Q: The target is protein CBG26759 from Caenorhabditis briggsae.

Target sequence: MRPWFLLLLFIVAFSIANAQNEEYRKMTMWIIERQLFWLKVAIKENNYPQIVRLFNFKGAENVTGVIEEYKNVEFHVKTLEFRSTIRKNLIEGYLNTVNLLTKERRQYAVFLQRSAKSTTDWQIWMRLMSGPLDRTTPSPKI

Starting nanobody, numbered sequentially: QVQLQESGGGLVQPGGSLRLSCAASGTTRILLDVGWYRQAPGKERELVASILGISKIYYAESVEGRFTISRDNVKNTLYLQMNSLKPEDTAMYYCRDTLSNSWGQGTQVTVSS

A model of the two together, with the target as the first chain:
């Protein structure tokens, strides 16, 4: 086989892998943003049953704790590192929050598990990342 | 209960266009999480395009640039404009309201040379 054919096969395979990775990234970002949209609506409405359907409670977490943690925050999904050996059932990523009243900033690892219990087909939970918690960084003046 | 009715499917040549409609009834509210899905024979149902909230729009990579999703809030109707159709777009197309988990009956799109 001539070296040109090996190079061509590599270029094609690399291009296919890059396209598939971008498709998964785009879909994953949409799923996370959609989940956060409905979680915020449910929190704003104090819709306890809907929060239970949307959120995967871990350990001692409860609905009141979810409401208090997230009721006044803005979510910023960061660069998503797509780390899934099970692409259909588990999504992992990172996000930041800014509390709109206190300006406190927090960083989370975010997880979505596929679940038939949820109206969105997913349940979300977040783990506060270890390391410095920055209560606030002054916002740029406008 | 939200009820959804698709229409506008049919047979079209490659490169042609179709416009799908999905009329919603059984509710007075605007449906804030709606989308088009498709299922080809022997394949899993896949998301094609969706609208979240007022204006956040998603397209699958395979249709981006060719398909346009829109919503008429007065008529409570969801649309899918499908241009530059390819044989691989052949499928049953369904609309869905996510919150009520309501599906339409589907409309067949067939793209054949």
């Amino acid at each position: 086989m001539r070296p040109w054919f090996l190079l061509l096969l590599f270029i094609v395979a690399f291009s296919i892998a890059n396209a598939q990775n971008e498709e998964y990234r785009k879909m994953t970002m949409w799923i996370i943003e959609r989940q956060l949209f409905w979680l915020k609506v449910a929190i704003k409405e104090n819709n306890y049953p809907q929060i239970v359907r949307l959120f995967n409670f871990k350990g001692a977490e409860n609905v009141t704790g979810v409401i208090e943690e997230y009721k006044n925050v803005e979510f910023h999904v960061k660069t998503l590192e797509f780390r899934s050996t099970i692409r259909k059932n588990l999504i992992e990523g990172y996000l930041n929050t800014v509390n709109l009243l206190t300006k406190e900033r927090r960083q989370y690892a975010v997880f979505l598990q596929r679940s038939a219990k949820s109206t969105t087909d997913w349940q979300i939970w977040m783990r506060l990342m270890s390391g410095p918690l920055d209560r606030t960084t002054p916002s740029p003046k406008i | 209960q939200v009820q959804l009715q698709e229409s506008g499917g049919g047979l079209v040549q490659p490169g042609g266009s179709l416009r799908l409609s999905c009329a919603a009834s059984g509710t007075t509210r605007i449906l804030l999480d709606v989308g088009w899905y498709r299922q080809a024979p022997g394949k899993e149902r896949e998301l094609v395009a969706s609208i979240l909230g007022i204006s956040k729009i998603y397209y699958a990579e395979s249709v981006e640039g060719r398909f346009t999703i829109s919503r008429d809030n007065v008529k409570n109707t969801l649309y899918l404009q499908m241009n530059s159709l390819k044989p691989e777009d052949t499928a049953m197309y369904y609309c869905r309201d996510t919150l009520s988990n309501s599906w339409g009956q589907g409309t067949q799109v067939t793209v054949s040379s």

A: All structures and outcomes here are computed predictions rather than measurements, and real binding may differ.

Q: The first step mutates the binder from D to V at position 33, L to V at 52 and Y to R at 59. D33, in CDR1, salt-bridges to target R34 and hydrogen-bonds to W38. In CDR2, L52 rests against target W30, R34, F37 and W38, and Y59's backbone hydrogen-bonds to K26. Is predicted binding up, down or flat?

A: Down, so the starting design remains the incumbent. No reliable pose emerges. Valine cannot make D33's polar bonds, but any of the three mutations could be responsible.

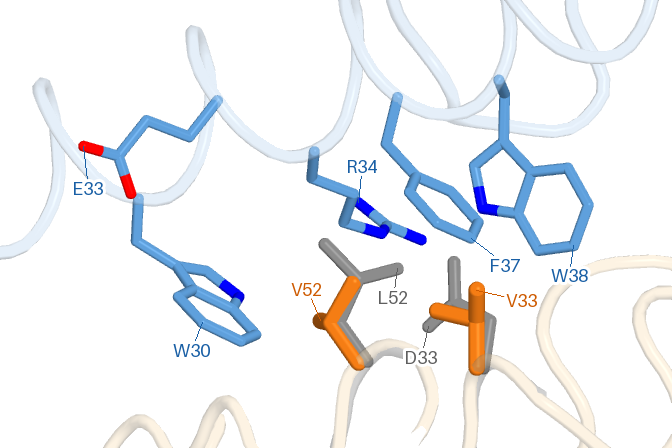
L52V and D33V overlaid on the earlier pose near target W30, R34, F37 and W38, with old side chains gray, new ones orange and target residues blue. Throughout, dashed lines are the polar contacts of just the one model drawn; the discussion ignores those that don't recur across predictions.

Q: Next come D to S at position 33, S to W at 50 and Y to D at 58. In CDR2, S50 hydrogen-bonds to target W30, and Y58 lies against K26, M27 and W30. Which way does predicted binding move?

A: Downward, and the incumbent stays. The placement is uncertain. Lost charge at 33, added bulk at 50 and the missing ring at 58 are all plausible causes.

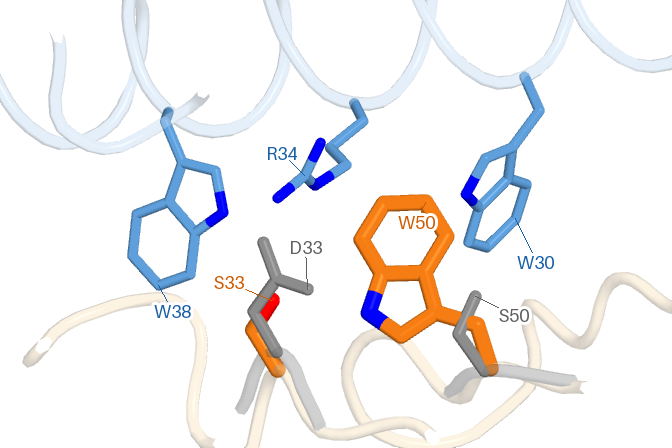
D33S and S50W overlaid on the earlier pose, with target W30, R34 and W38.

Q: Take D to H at position 33, Y to F at 58 and L to E at 99, where the CDR3 leucine touches target W38. Is the binder predicted to bind better?

A: No, worse, and the mutations are dropped. There is no dependable pose. Each variant so far removes the acid at 33, though always alongside other changes.

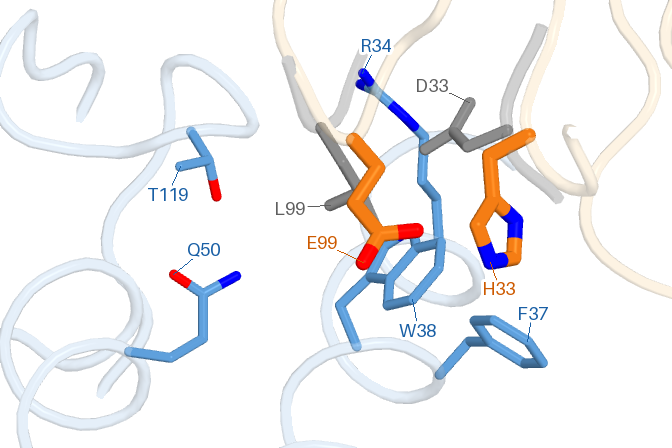
D33H and L99E overlaid on the earlier pose, with target R34, F37, W38 and T119.

Q: Is D to Y at position 33 alone, replacing the partner of target R34 and W38, likely to strengthen binding?

A: No, it is predicted to weaken it, so D33 stays. This mutation by itself leaves the pose uncertain, probably because a bulky neutral ring cannot replace a carboxylate's pairing with arginine.

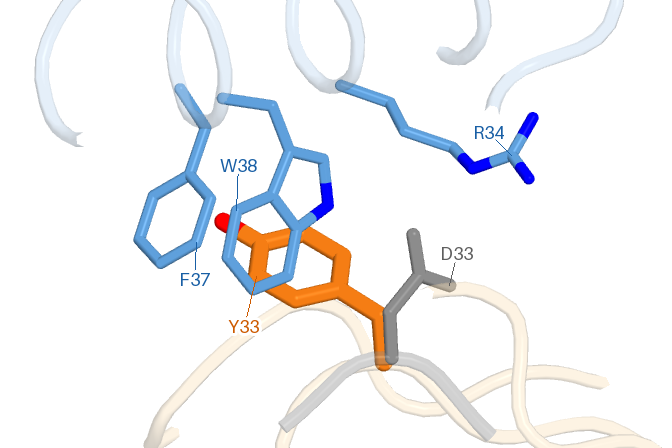
D33Y overlaid on the earlier pose, with target R34, F37 and W38.

Q: And D to E at position 33, facing that same target pair: up, down or flat?

A: Up, by the prediction, making this the incumbent. Glutamate keeps the salt bridge to R34 and the hydrogen bond to W38, while binder L32 gains target F37 and V41. Binder L47 and Y58 lose target M27, and binder R96 loses its salt bridge to D121. The longer acid may preserve the polar bonds while letting CDR1 settle better against the helix.

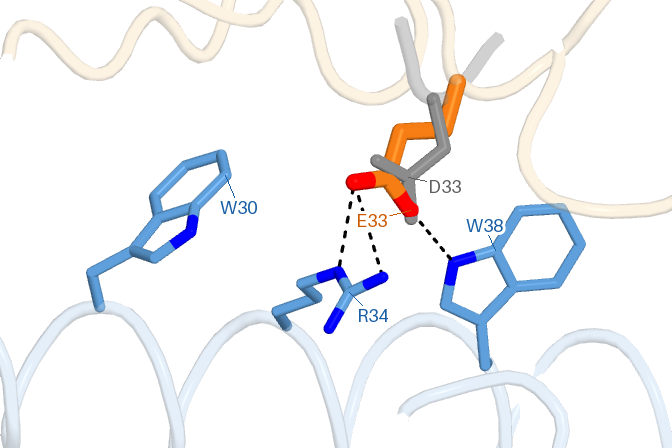
D33E with target W30, R34 and W38.

Q: The next step combines S to D at position 50, K to R at 56 and L to Q at 99. S50 now rests on target W30, K56 in CDR2 only grazes it, and L99 touches W38. What direction is expected for binding?

A: Upward, and all three carry forward. D50 hydrogen-bonds to W30, R56 lies against that ring, and Q99 keeps the W38 contact. Binder R96 regains target D121, while L32 loses V41. A firmer hold on W30 may explain the gain, but no single mutation can be credited.

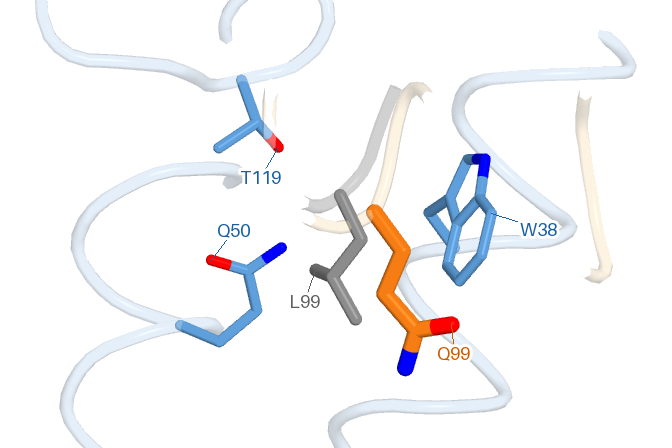
L99Q with target W38, Q50 and T119.

Q: Does Y to H at position 59, whose backbone bonds to target K26, improve predicted binding?

A: No, it stays about the same, and the incumbent keeps Y59. Histidine makes the same bond, as one would expect for a contact that uses the main chain.

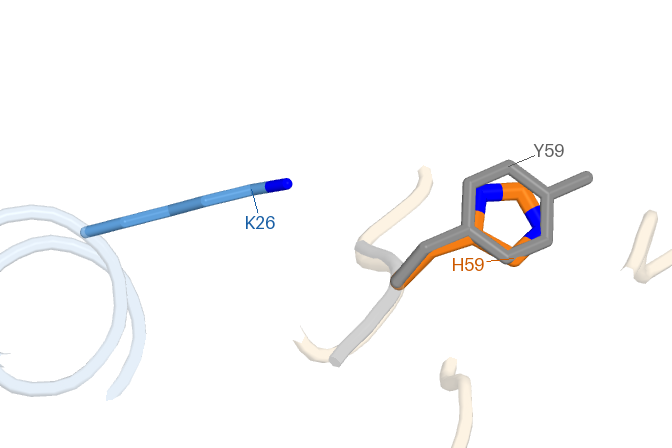
Y59H with target K26.

Q: L52 now lies against target W30, R34 and F37. Is L to I at position 52 likely to strengthen binding?

A: No, the prediction is weaker, and leucine stays. Isoleucine touches the same residues, so the contacts do not explain the loss. Branching closer to the backbone may fit less comfortably.

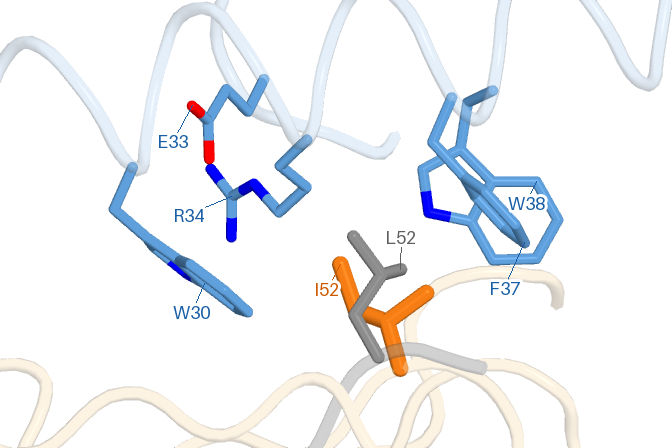
L52I with target W30, E33, R34, F37 and W38.

Q: With L to Y at position 52, starting from those same contacts, is predicted binding up, down or flat?

A: Up, and Y52 joins the incumbent. It leaves W30 and lies against target E33, R34 and F37. Binder L32 regains V41 and framework L47 reaches W30, although R56 loses W30, and Y59 and E61 lose their bonds to K26. A broad ring with a polar tip plausibly suits this partly charged, partly aromatic patch.

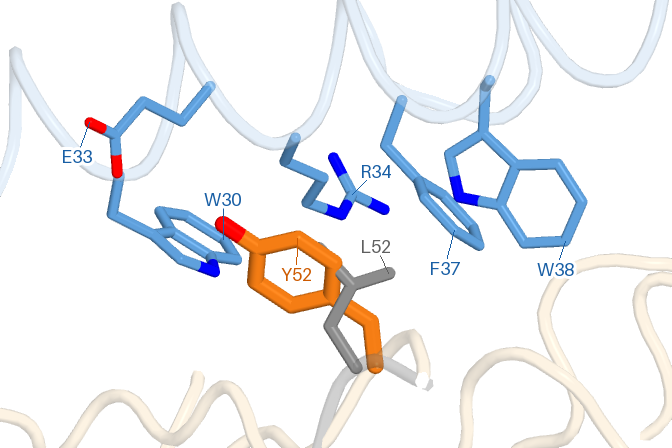
L52Y with target W30, E33, R34, F37 and W38.

Q: Now D to L at position 50, T to Y at 98 and Q to V at 99. D50 hydrogen-bonds to target W30, and both CDR3 residues touch W38. Which way does the prediction go?

A: Sharply downward, leaving the incumbent in place. No trustworthy pose remains. Leucine cannot make D50's hydrogen bond, and the CDR3 changes may also disturb the fit around W38.

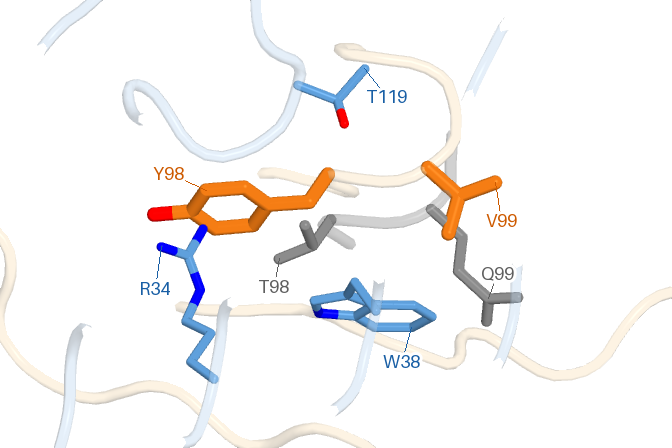
T98Y and Q99V with target R34, W38 and T119.

Q: Does D to S at position 50 alone, returning the starting residue beside target W30, give better predicted binding?

A: No, far worse, with no convincing pose, so D50 stays. Serine was compatible with a pose in earlier designs, which suggests that the interface has come to depend on aspartate as its neighbors changed.

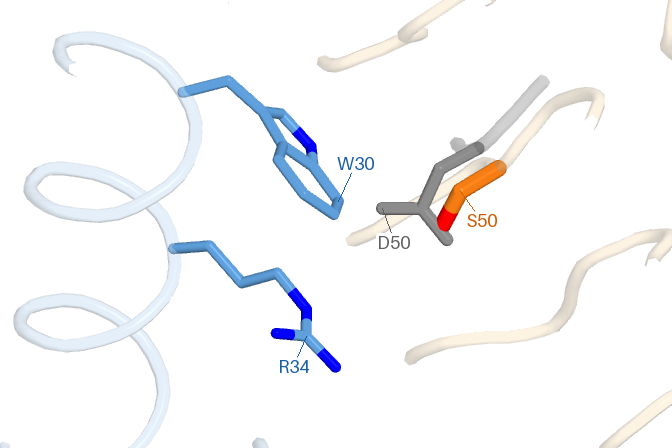
D50S with target W30 and R34.

Q: Consider L to E at position 32, Y to F at 52 and T to K at 98. L32 sits against target F37, W38 and V41, Y52 against E33, R34 and F37, and T98 against W38. Is stronger binding likely?

A: No, it is predicted to be much weaker, and the incumbent holds. The pose is unresolved. Placing charges against a hydrophobic patch is a likely cost, and the effect of losing tyrosine's hydroxyl cannot be separated from it.

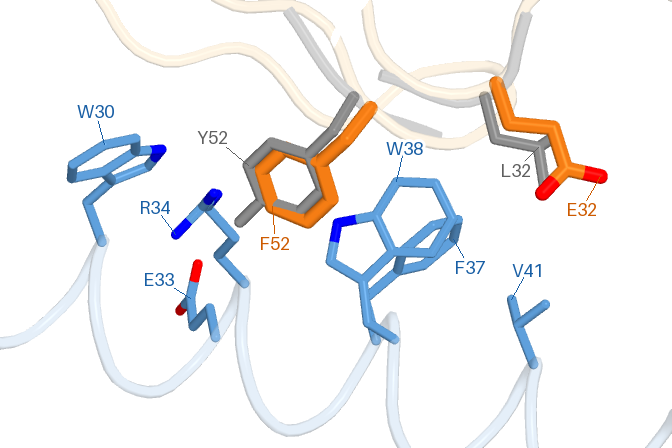
Y52F and L32E with target E33, R34, F37, W38 and V41.

Q: Y58 currently covers target M27 and W30. After Y to R at position 58, is predicted binding up, down or flat?

A: Far down, so Y58 stays. The binder has no reliable placement. A flexible, charged side chain probably covers methionine and tryptophan poorly compared with an aromatic ring.

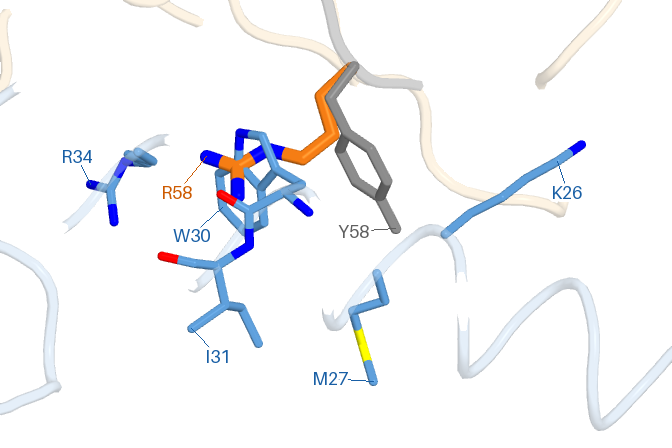
Y58R overlaid on the earlier pose, with target K26, M27, W30 and R34.

Q: Next are T to S at position 28, V to M at 34 and R to K at 96. The two CDR1 residues make no lasting target contact, while R96, in CDR3, sits near the like-charged target R34. What direction is predicted?

A: Upward, and all three enter the incumbent. S28 and M34 still make no lasting contact, and K96 only brushes target T119. Less repulsion from R34 is a reasonable inference, though the other two mutations could help by shaping the binder.

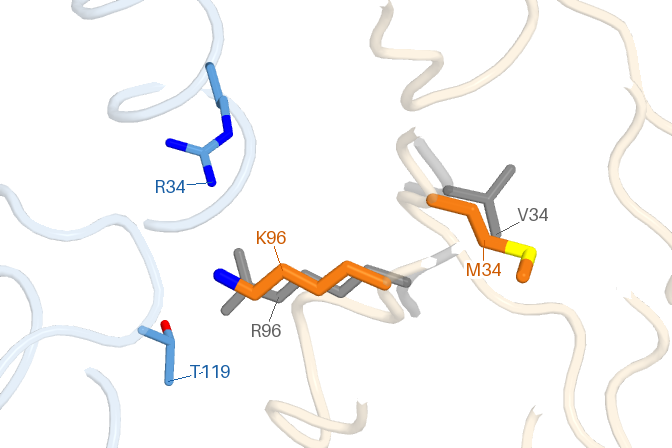
R96K and V34M with target R34 and T119.

Q: Take E to D at position 33, Y to L at 52 and R to K at 56, all starting residues. Binder E33 bonds to target R34 and W38, Y52 lies against target E33, R34 and F37, and R56 salt-bridges to target E33. Is predicted binding better?

A: No, much worse, and the incumbent stands. D33 and K56 keep those polar bonds, and L52 touches target W30, R34, F37 and W38. Binder D50 even gains a salt bridge to R34, and T98 reaches T120. However, L32 loses target V41 and L47 loses W30. Together with the earlier single mutations at 33 and 52, this suggests that fit matters beyond keeping salt bridges.

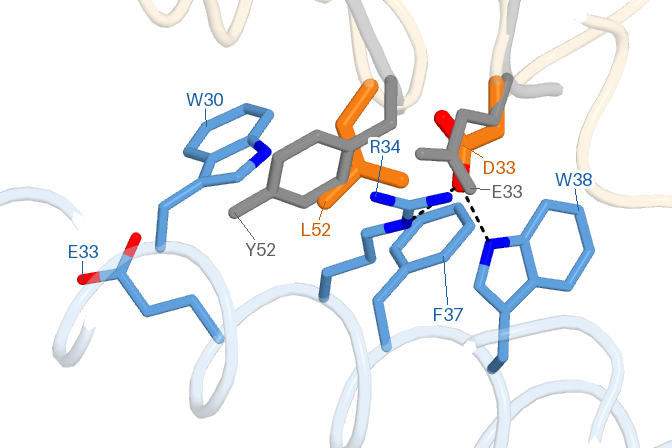
Y52L and E33D with target W30, E33, R34, F37 and W38.

Q: S55, in CDR2, has no lasting target contact. Is S to D at position 55 likely to strengthen binding?

A: No, it is predicted to be neutral, and S55 stays. Aspartate finds no steady partner either, so its charge presumably has little to act on.

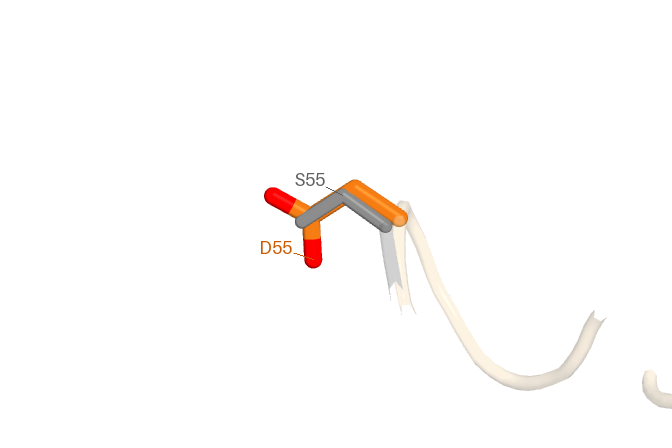
S55D, with no target residue close enough to be drawn.

Q: Now L to M at position 32, Y to R at 52 and R to G at 56. L32 touches target F37, W38 and V41, Y52 touches target E33, R34 and F37, and R56 pairs with target E33. Up, down or flat?

A: Far down in the prediction, with no dependable pose, and the incumbent stays. Arginine at 52 could repel target R34, and glycine cannot form the salt bridge, but their effects are entangled with the change at 32.

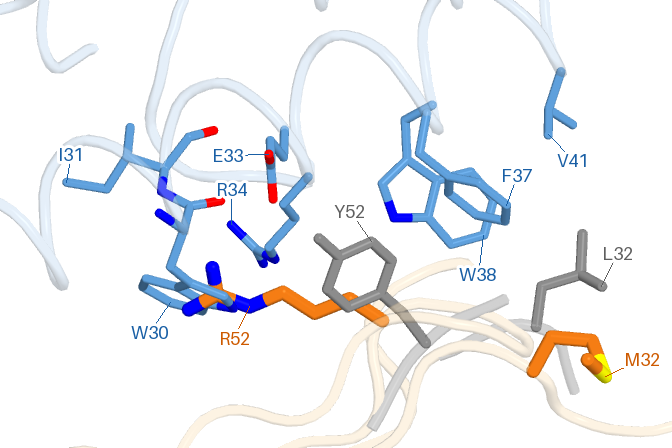
Y52R and L32M overlaid on the earlier pose, with target E33, R34, F37, W38 and V41.

Q: Which design comes out best overall?

A: The one carrying T28S, D33E, V34M, S50D, L52Y, K56R, R96K and L99Q. It is predicted to bind far better than the start, with a confidently modelled interface.

Final sequence: QVQLQESGGGLVQPGGSLRLSCAASGTSRILLEMGWYRQAPGKERELVADIYGISRIYYAESVEGRFTISRDNVKNTLYLQMNSLKPEDTAMYYCKDTQSNSWGQGTQVTVSS

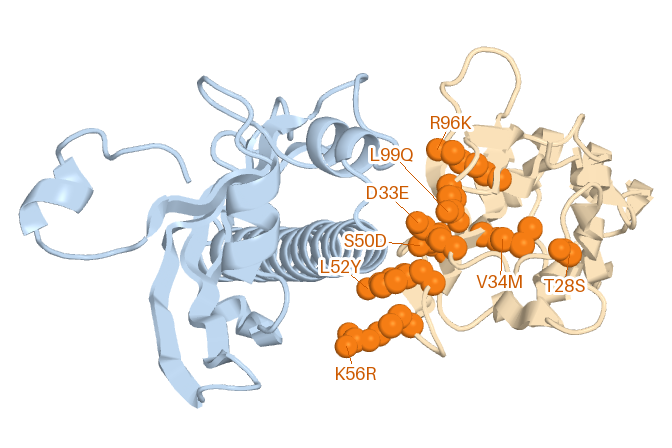
The whole final complex, with the target pale blue, the binder pale orange and side chains that differ from the start as orange spheres.

Q: What does this target want from a binder?

A: The predictions favor covering the helical surface from target E23 to V41, especially W30, R34, F37 and W38. Single mutations give the clearest support for four binder residues: glutamate at 33 to bond with target R34 and W38, aspartate at 50 to hydrogen-bond with W30, tyrosine at 52 against target E33, R34 and F37, and tyrosine at 58 over K26, M27 and W30.

Around these, with less direct evidence, the favored design puts hydrophobic L32 on target F37, W38 and V41, L47 on W30, and T98 and Q99 beside W38. Binder R56 pairs with target E33, and framework E61 and E64 pair with K26. Lysine at 96 may suit the neighborhood of target R34 better than arginine.

The predictions argue against losing the acid at 33, returning to serine at 50 in this setting, isoleucine at 52 and arginine at 58. Charges at 32 and 98 and arginine at 52 look risky, though they appear only in combinations. Binder positions 55 and 59 seem tolerant of the changes tried, with little to gain from them.